Designing a nanobody against an ArsR-type helix-turn-helix protein

This site mixes acidic and basic side chains with small hydrophobic patches and loop backbone, so a binder has to bury nonpolar surface while finding partners for the polar groups it takes out of water. The target is an HTH arsR-type domain-containing protein from Gammaproteobacteria, and the binder is a 115-residue nanobody.

Target sequence: MLSPLTFFKCLAEDTRLKSLLLISLHKELCVCDLQSALQLSQPKVSRHLADLRKCNLLSDERRGKWVYYRLHPELPAWAQEIIATAARHNSEFLAGCQQQLTACSSCES

Starting nanobody: QLQLVESGGGLVQAGGSMRLSCAASRNVDLFIMGWHRQAPGKQRELVAKILGDFAIYADSVKGRFTISRDNTKNTVYLQMNSLKVEDTAVYYCAAWGRPDRRYYWGQGTQVTVSS

Modelled complex:
Amino acid sequence: MLSPLTFFKCLAEDTRLKSLLLISLHKELCVCDLQSALQLSQPKVSRHLADLRKCNLLSDERRGKWVYYRLHPELPAWAQEIIATAARHNSEFLAGCQQQLTACSSCES
Amino acid sequence: QLQLVESGGGLVQAGGSMRLSCAASRNVDLFIMGWHRQAPGKQRELVAKILGDFAIYADSVKGRFTISRDNTKNTVYLQMNSLKVEDTAVYYCAAWGRPDRRYYWGQGTQVTVSS
């Protein structure tokens, strides 16, 4: 069961928090989407996503050569509410990432 | 498969307004939706893109055009105000699909702005 302490500890990092909030807003994202949004290398993005998986905040699904990340389907209601509220009310925090995501129209392997 | 059908184009006088619509054949919530245009003898150029509620615009249309979407109708709109003769072009709806990583294009709708 996800504890509040684990939840907040895992999100007390800029990249992990931005990744989680962006995935919440956009339902699912792949590593290349997050590379564009965060302006980080694939290894750095992958490491942060692995940390979020270890906290049970994300789940992943492979579709061909792409791995897609979603909020963990078993997140408790209180955690879902916190994530949704943070995403809705902090658009300035995410604005740079949203610009990069919207401008990017191809993620080729 | 995704099919895009534009409508709403036509003839309008300079200074006028027009709204274009783009109906998608299925849910496009996860797509980057956009409008491009191609004037005679010119390359196709971006007009506007939208992802979720976040929109970006070409400099030439900022403040005059607004892109929006209605996810319940799988439809994207382009509201064009203060139209100029140089806005005359074929306008194309475009979608970038994150799941399949490809572009989809409509057939286009003609917008003609007369002076």
């Amino acid at each position: 069961m996800l504890s509040p302490l684990t939840f907040f500890k895992c999100l007390a990092e800029d990249t992990r928090l931005k990744s989680l909030l962006l995935i919440s807003l956009h339902k699912e994202l792949c590593v290349c989407d997050l590379q564009s949004a965060l302006q980080l290398s694939q290894p750095k993005v992958s490491r942060h996503l692995a940390d979020l998986r270890k906290c049970n905040l994300l789940s992943d699904e492979r579709r061909g050569k792409w791995v897609y990340y979603r909020l963990h389907p078993e997140l408790p209601a209180w955690a879902q509410e916190i994530i949704a509220t943070a995403a809705r009310h902090n658009s300035e925090f995410l604005a740079g990432c949203q610009q990069q995501l919207t401008a990017c129209s191809s993620c080729e392997s | 498969q995704l099919q895009l059908v534009e409508s709403g184009g036509g003839l309008v006088q300079a200074g006028g307004s027009m709204r274009l619509s783009c109906a998608a054949s299925r849910n496009v919530d996860l797509f980057i939706m956009g409008w491009h245009r191609q004037a005679p003898g010119k390359q196709r150029e971006l007009v506007a893109k939208i992802l979720g509620d976040f929109a970006i615009y070409a400099d030439s249309v900022k403040g005059r055009f607004t892109i929006s979407r209605d996810n319940t109708k799988n439809t994207v709109y382009l509201q064009m105000n203060s139209l100029k003769v140089e806005d005359t072009a074929v306008y194309y709806c475009a979608a970038w699909g994150r799941p399949d990583r490809r572009y989809y294009w409509g057939q286009g709708t003609q917008v003609t702005v007369s002076s």

All structures here are predicted, and every binding outcome is computed from them rather than measured. Numbering runs sequentially along each chain, without an antibody scheme. Each swap is made on the template, meaning the best design so far.

At the start, the nanobody's CDR1 meets target K27, E28 and T102. CDR2 lies against target H26 and the helix from Q98 to A103, while CDR3 reaches target D33, W66, Y68 and the tail around S105.

1. V28F+I56V+W96Y. Binder V28 has no steady contact, I56 rests on target T102 and A103, and W96 lies against target S105 and S106, hydrogen bonding to the S105 backbone. Predicted binding deteriorates sharply versus the template. The variant has no reliable pose, so contacts cannot tell us which swap is responsible.

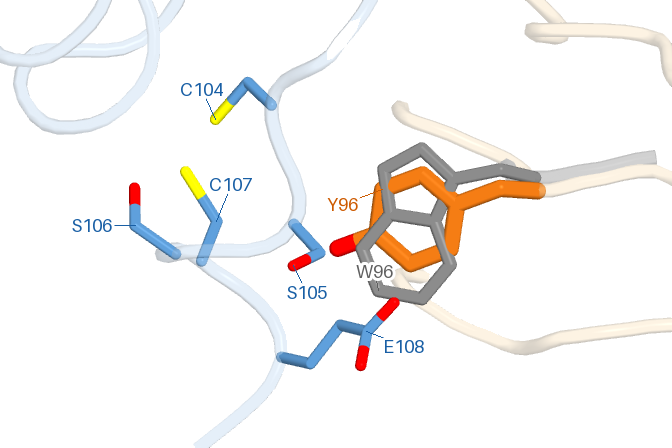
W96Y near target S105 and S106, with the old side chain gray, the new one orange and target residues blue. These views use one predicted model apiece and draw its polar contacts as dashes; a bond that most other predictions lack is treated as absent in the text.

2. R98S. Binder R98 hydrogen bonds through its backbone to target Y68. The computed binding call is greatly weakened relative to the template, and the complex is no longer modelled with confidence. Serine has the same backbone groups, which suggests that the arginine side chain contributes something beyond that bond.

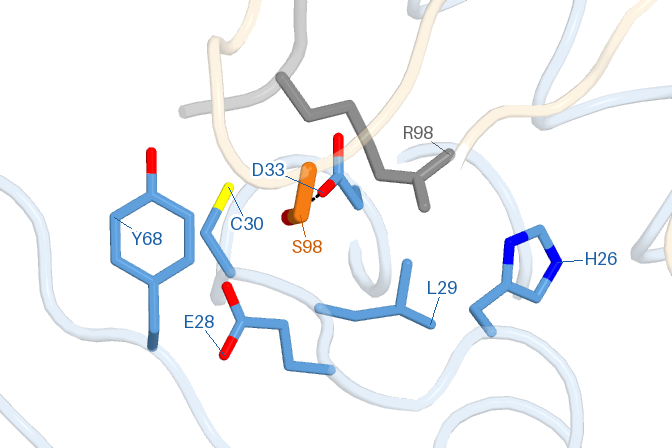
R98S beside target L29, D33 and Y68.

3. W96Y+R98F+Y103N. Binder W96 and Y103 both touch and hydrogen bond to target S105, and R98 has its backbone bond to target Y68. Modelled binding is far down against the template, with no dependable pose. Losing the arginine may be enough, given trial 2, but the three effects cannot be separated.

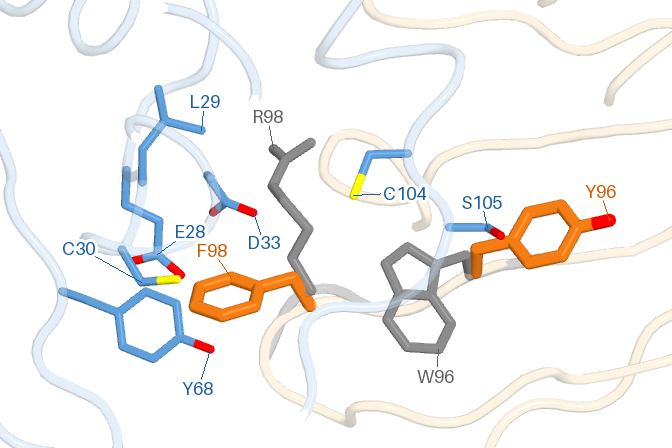
R98F and W96Y, laid onto the earlier design's pose, near target D33, Y68 and S105.

4. Y103R. The binder's tyrosine sits against target S105 and hydrogen bonds to it. The swap probably makes no difference to predicted binding, and the template stays. Arginine keeps the hydrogen bond and adds a salt bridge to target E108, with a few more contacts appearing elsewhere. The cost of desolvating and ordering a flexible, charged side chain may cancel those gains.

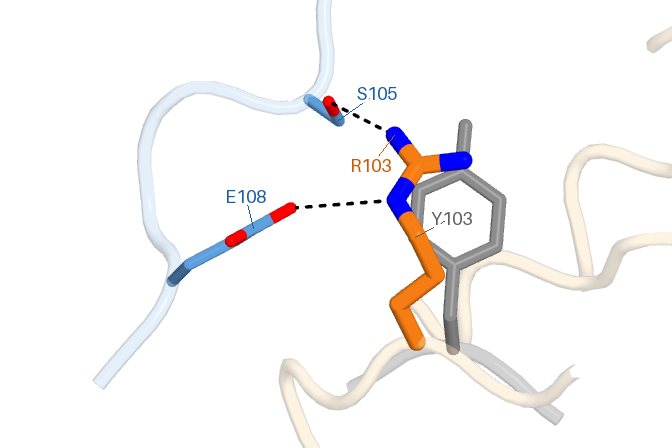
Y103R with target S105 and E108.

5. L30F+F54Y+P99S. Binder L30 touches target K27 and E28, F54 touches target Q98 and Q99, and the P99 backbone bonds to target Y68. Predicted binding improves over the template, and all three swaps are carried forward. F30 now lies on target H26 and K27, and Y54 on target A95 and Q98. S99 keeps the backbone bond and adds a hydrogen bond to target E28, while binder K49 engages target T102 and A103 more closely. A broader ring at 30 and a hydroxyl beside a carboxylate are both plausible gains, though neither is isolated.

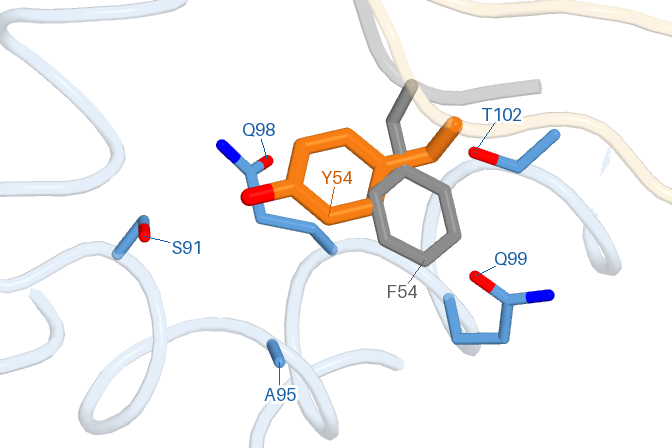
F54Y beside target A95, Q98 and Q99.

6. I32L. In the new template, this CDR1 isoleucine presses against target T102 and S105. The computed call is greatly improved, and L32 joins the template. Leucine only grazes target T102, and binder K49 loses its packing there too, so the contacts do not explain the gain. Perhaps moving the side-chain branch away from the backbone relieves crowding beside the target's tail.

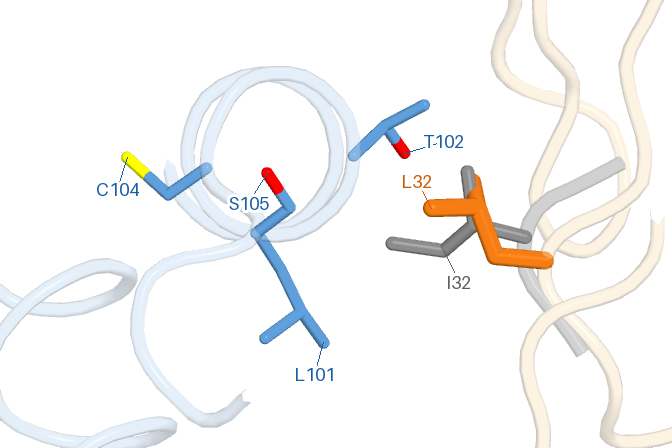
I32L near target T102 and S105.

7. I56L+W96R. Binder I56 covers target T102 and A103, and W96 now lies against target C107 and E108. Modelled binding is far down against the template. L56 keeps the same partners, whereas R96 forms a salt bridge with target E108 but loses C107. Binder Y54 also slips off target A95. A likely reading is that a charge pair cannot replace the broad indole surface, although I56L may share the blame.

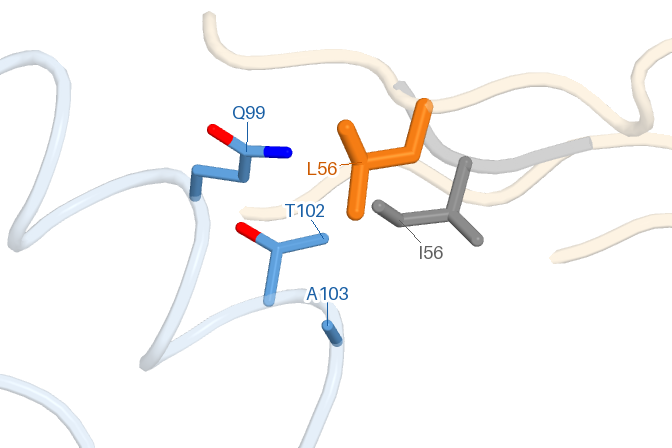
I56L against target T102 and A103.

8. W96F. This changes only the CDR3 tryptophan that rests on target C107 and E108. The swap is predicted to impair binding, so the template keeps W96. Phenylalanine still reaches target E108 but misses C107, and binder R98 loses its contact with target L29. Being aromatic is apparently not sufficient here, and the extra reach of the fused ring seems to matter.

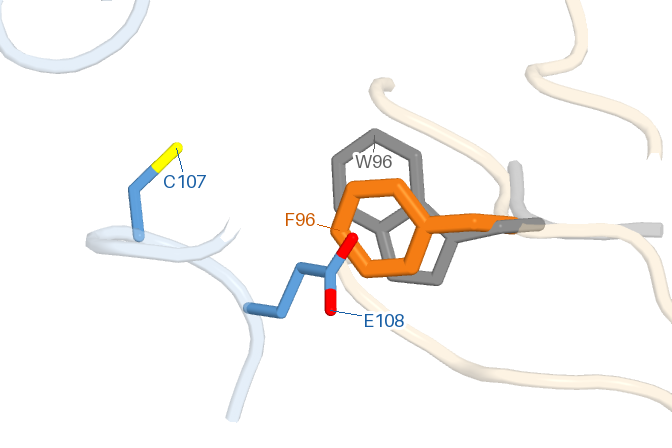
W96F beside target C107 and E108.

9. Y54A+R101G. Binder Y54 rests on target A95 and Q98. Binder R101 lies against target C30 and W66, pairs with D33, and hydrogen bonds to Y68 and the C107 backbone. Predicted binding deteriorates severely versus the template, and no trustworthy pose emerges. Both swaps strip away interface side chains, and glycine may also loosen CDR3, so either could contribute.

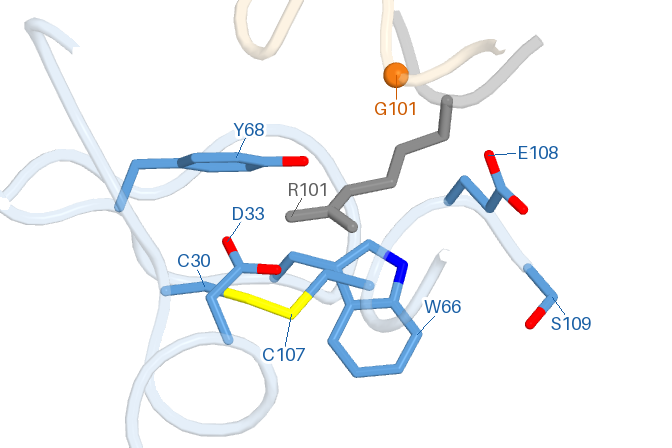
R101G among target C30, D33, W66, Y68 and C107.

10. L51N+A55N+R101M. Binder L51 nestles against target H26, L101 and T102, the A55 backbone bonds to target Q99, and R101 links target D33, Y68 and C107. The computed call is much weakened relative to the template, with no well-defined complex. Asparagine at 51 puts an amide into a largely nonpolar contact, and methionine lacks arginine's charge and hydrogen bond donors. Either could be costly, and an effect of A55N cannot be excluded.

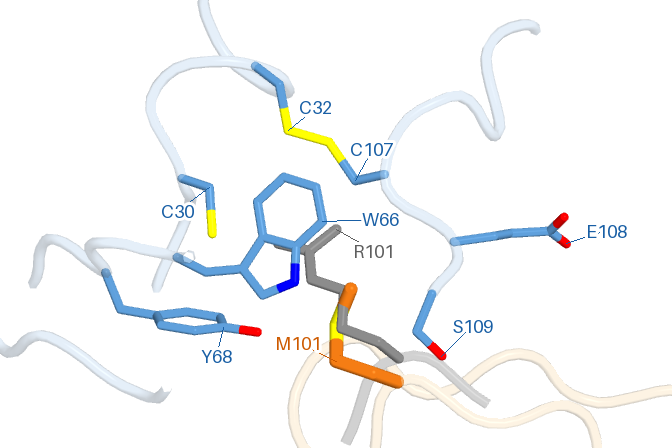
R101M, laid onto the earlier design's pose, near target W66, Y68 and C107.

11. F30W+R101K. Binder F30 leans on target H26 and K27, while R101 makes its polar contacts alongside target W66. Modelled binding is far down against the template, and the pose is uncertain. Both swaps look conservative, but lysine keeps the charge without the flat guanidinium that donates hydrogen bonds in several directions. That could explain the loss, as could the extra bulk of tryptophan at 30.

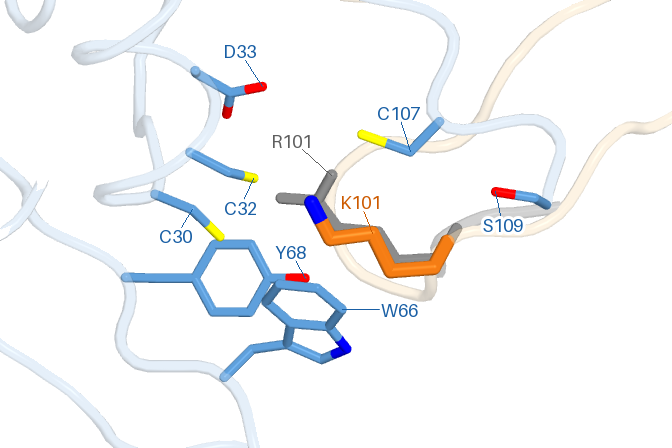
R101K near target D33, W66, Y68 and C107.

12. F30Y+S99R+R101I. Binder F30 touches target H26 and K27, S99 hydrogen bonds to target E28, and R101 spans target C30, D33, W66, Y68 and C107. The combination is expected to impair binding badly. Y30 keeps the same neighbours, but I101 retains only target W66. R99 gains a salt bridge to target E28 while bringing its charge close to target R63 and R70. The lost polar network and this repulsion are the likely costs, in unknown proportions.

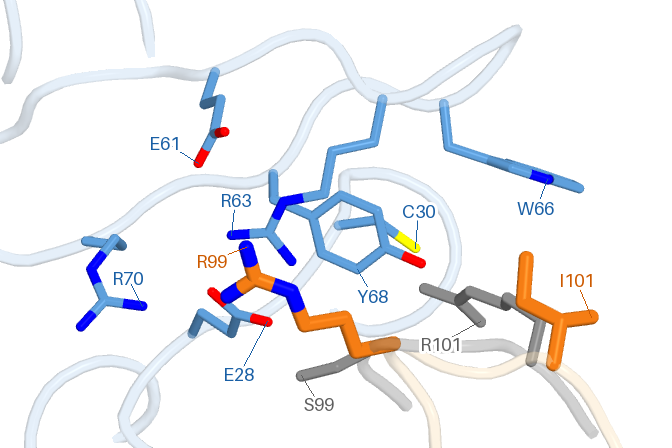
R101I and S99R with target E28, R63, W66 and R70.

13. R98N. In this template, binder R98 lies along target L29 and D33, forms a salt bridge with D33, and keeps its backbone bond to target Y68. Predicted binding deteriorates steeply versus the template. Asparagine preserves only the backbone bond. Together with R98S, this single swap suggests that the position needs arginine's reach and charge, which short neutral side chains cannot supply.

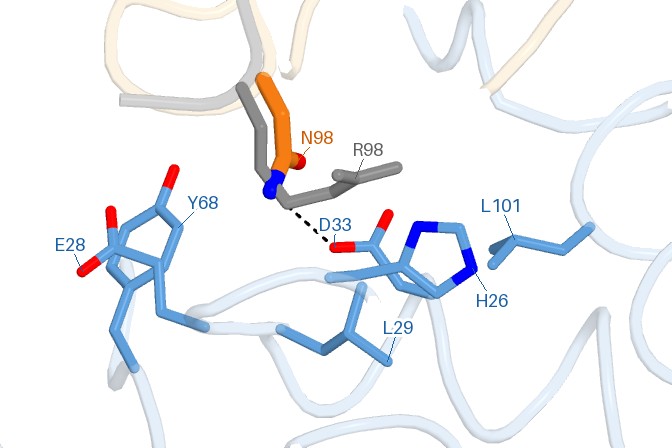
R98N beside target L29, D33 and Y68.

14. Y54F+Y103W. Binder Y54 sits on target A95 and Q98, and Y103 now touches and hydrogen bonds to target E108. The computed call is improved relative to the template, and both swaps are kept. F54, the starting residue restored, holds the same partners without the hydroxyl. W103 lies against target E108 and bonds to its backbone, and binder W96 gains a bond to that backbone too. A better grip on the tail is a reasonable explanation, although neither swap is tested alone.

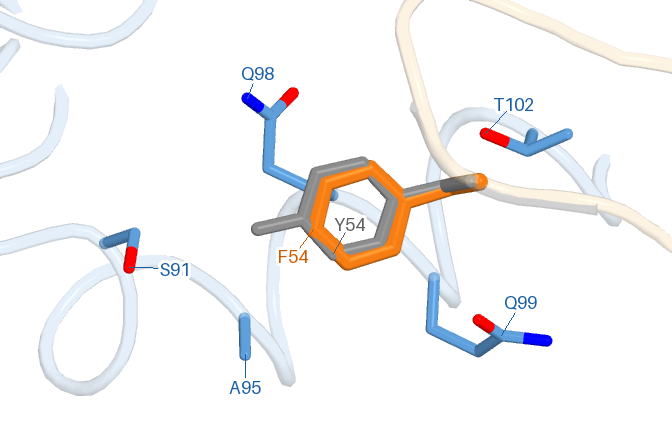
Y54F against target A95 and Q98.

15. I56N+S99P+W103L. Binder I56 covers target T102 and A103, S99 bonds to target E28, and W103 holds target E108. Modelled binding is far down against the template, with no convincing pose. Each swap removes something plausibly useful: nonpolar surface at 56, a hydroxyl at 99 and a hydrogen bonding ring at 103.

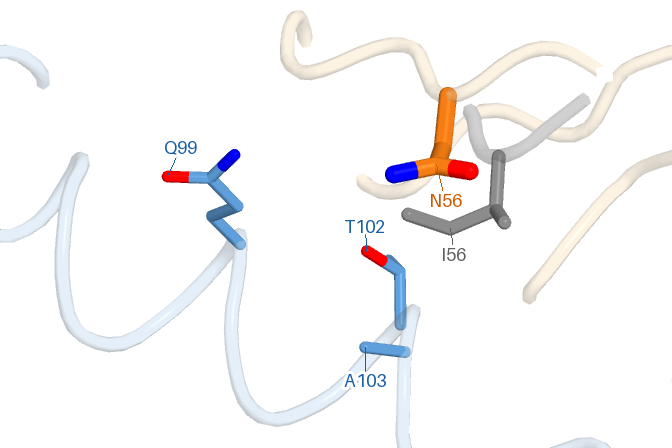
I56N near target Q99, T102 and A103.

16. W103L. The binder's indole lies on target E108 and hydrogen bonds to its backbone. This swap alone is predicted to impair binding heavily. Leucine makes no lasting contact, and hydrogen bonds from binder A55, W96 and R101 to target Q99, E108 and C107, respectively, also disappear. Binder R101 regains a salt bridge with target D33, evidently not enough to compensate. Since tyrosine, arginine and tryptophan are all tolerated at 103, the position probably needs a long side chain that can donate a hydrogen bond.

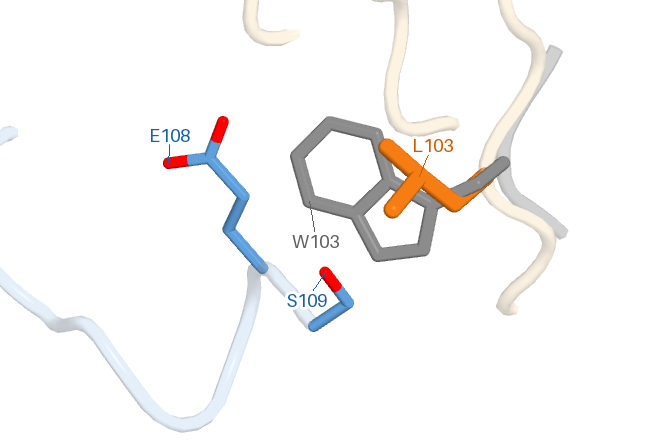
W103L beside target E108 and S109.

The best design overall is the one from trial 14. It carries L30F+I32L+P99S+Y103W, with position 54 back at phenylalanine. Its interface is modelled with confidence, and its predicted binding is far better than that of the starting nanobody.

Final sequence: QLQLVESGGGLVQAGGSMRLSCAASRNVDFFLMGWHRQAPGKQRELVAKILGDFAIYADSVKGRFTISRDNTKNTVYLQMNSLKVEDTAVYYCAAWGRSDRRWYWGQGTQVTVSS

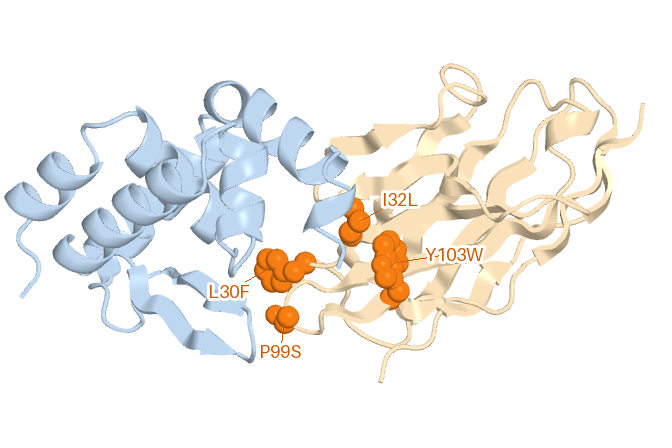
The whole final complex, with the target pale blue, the binder pale orange and the side chains that differ from the start as orange spheres.

So what does this target want? The predictions favor a CDR3 whose large side chains combine packing with polar contacts. The clearest evidence, from single swaps, supports binder R98 against target L29 and D33, W96 against target C107 and E108, and a long hydrogen bond donor at 103, tryptophan in the best design. Binder R101, which ends up touching target W66 and bonding to Y68 and the backbone of C107 and S109, also looks worth keeping. Every variant lacking it fares far worse, though each carries other swaps as well.

Elsewhere on the binder, the predictions strongly favor leucine over isoleucine at 32. The best design also places F30 on target H26 and K27, the nonpolar L51, F54 and I56 along the target helix from A95 to A103, K49 near target T102 and E108, and the small hydroxyl of S99 beside target E28. Those choices rest on contacts and combined swaps, so they are less certain.

The predictions argue against shortening the arginines at 98 and 101, shrinking the rings at 96 and 103, and, more tentatively, putting amides into the nonpolar CDR2 contacts or a positive charge at 99 near target R63 and R70. They also caution against counting on a new salt bridge, since arginines introduced at 96, 99 and 103 each form one and none of those variants improves predicted binding.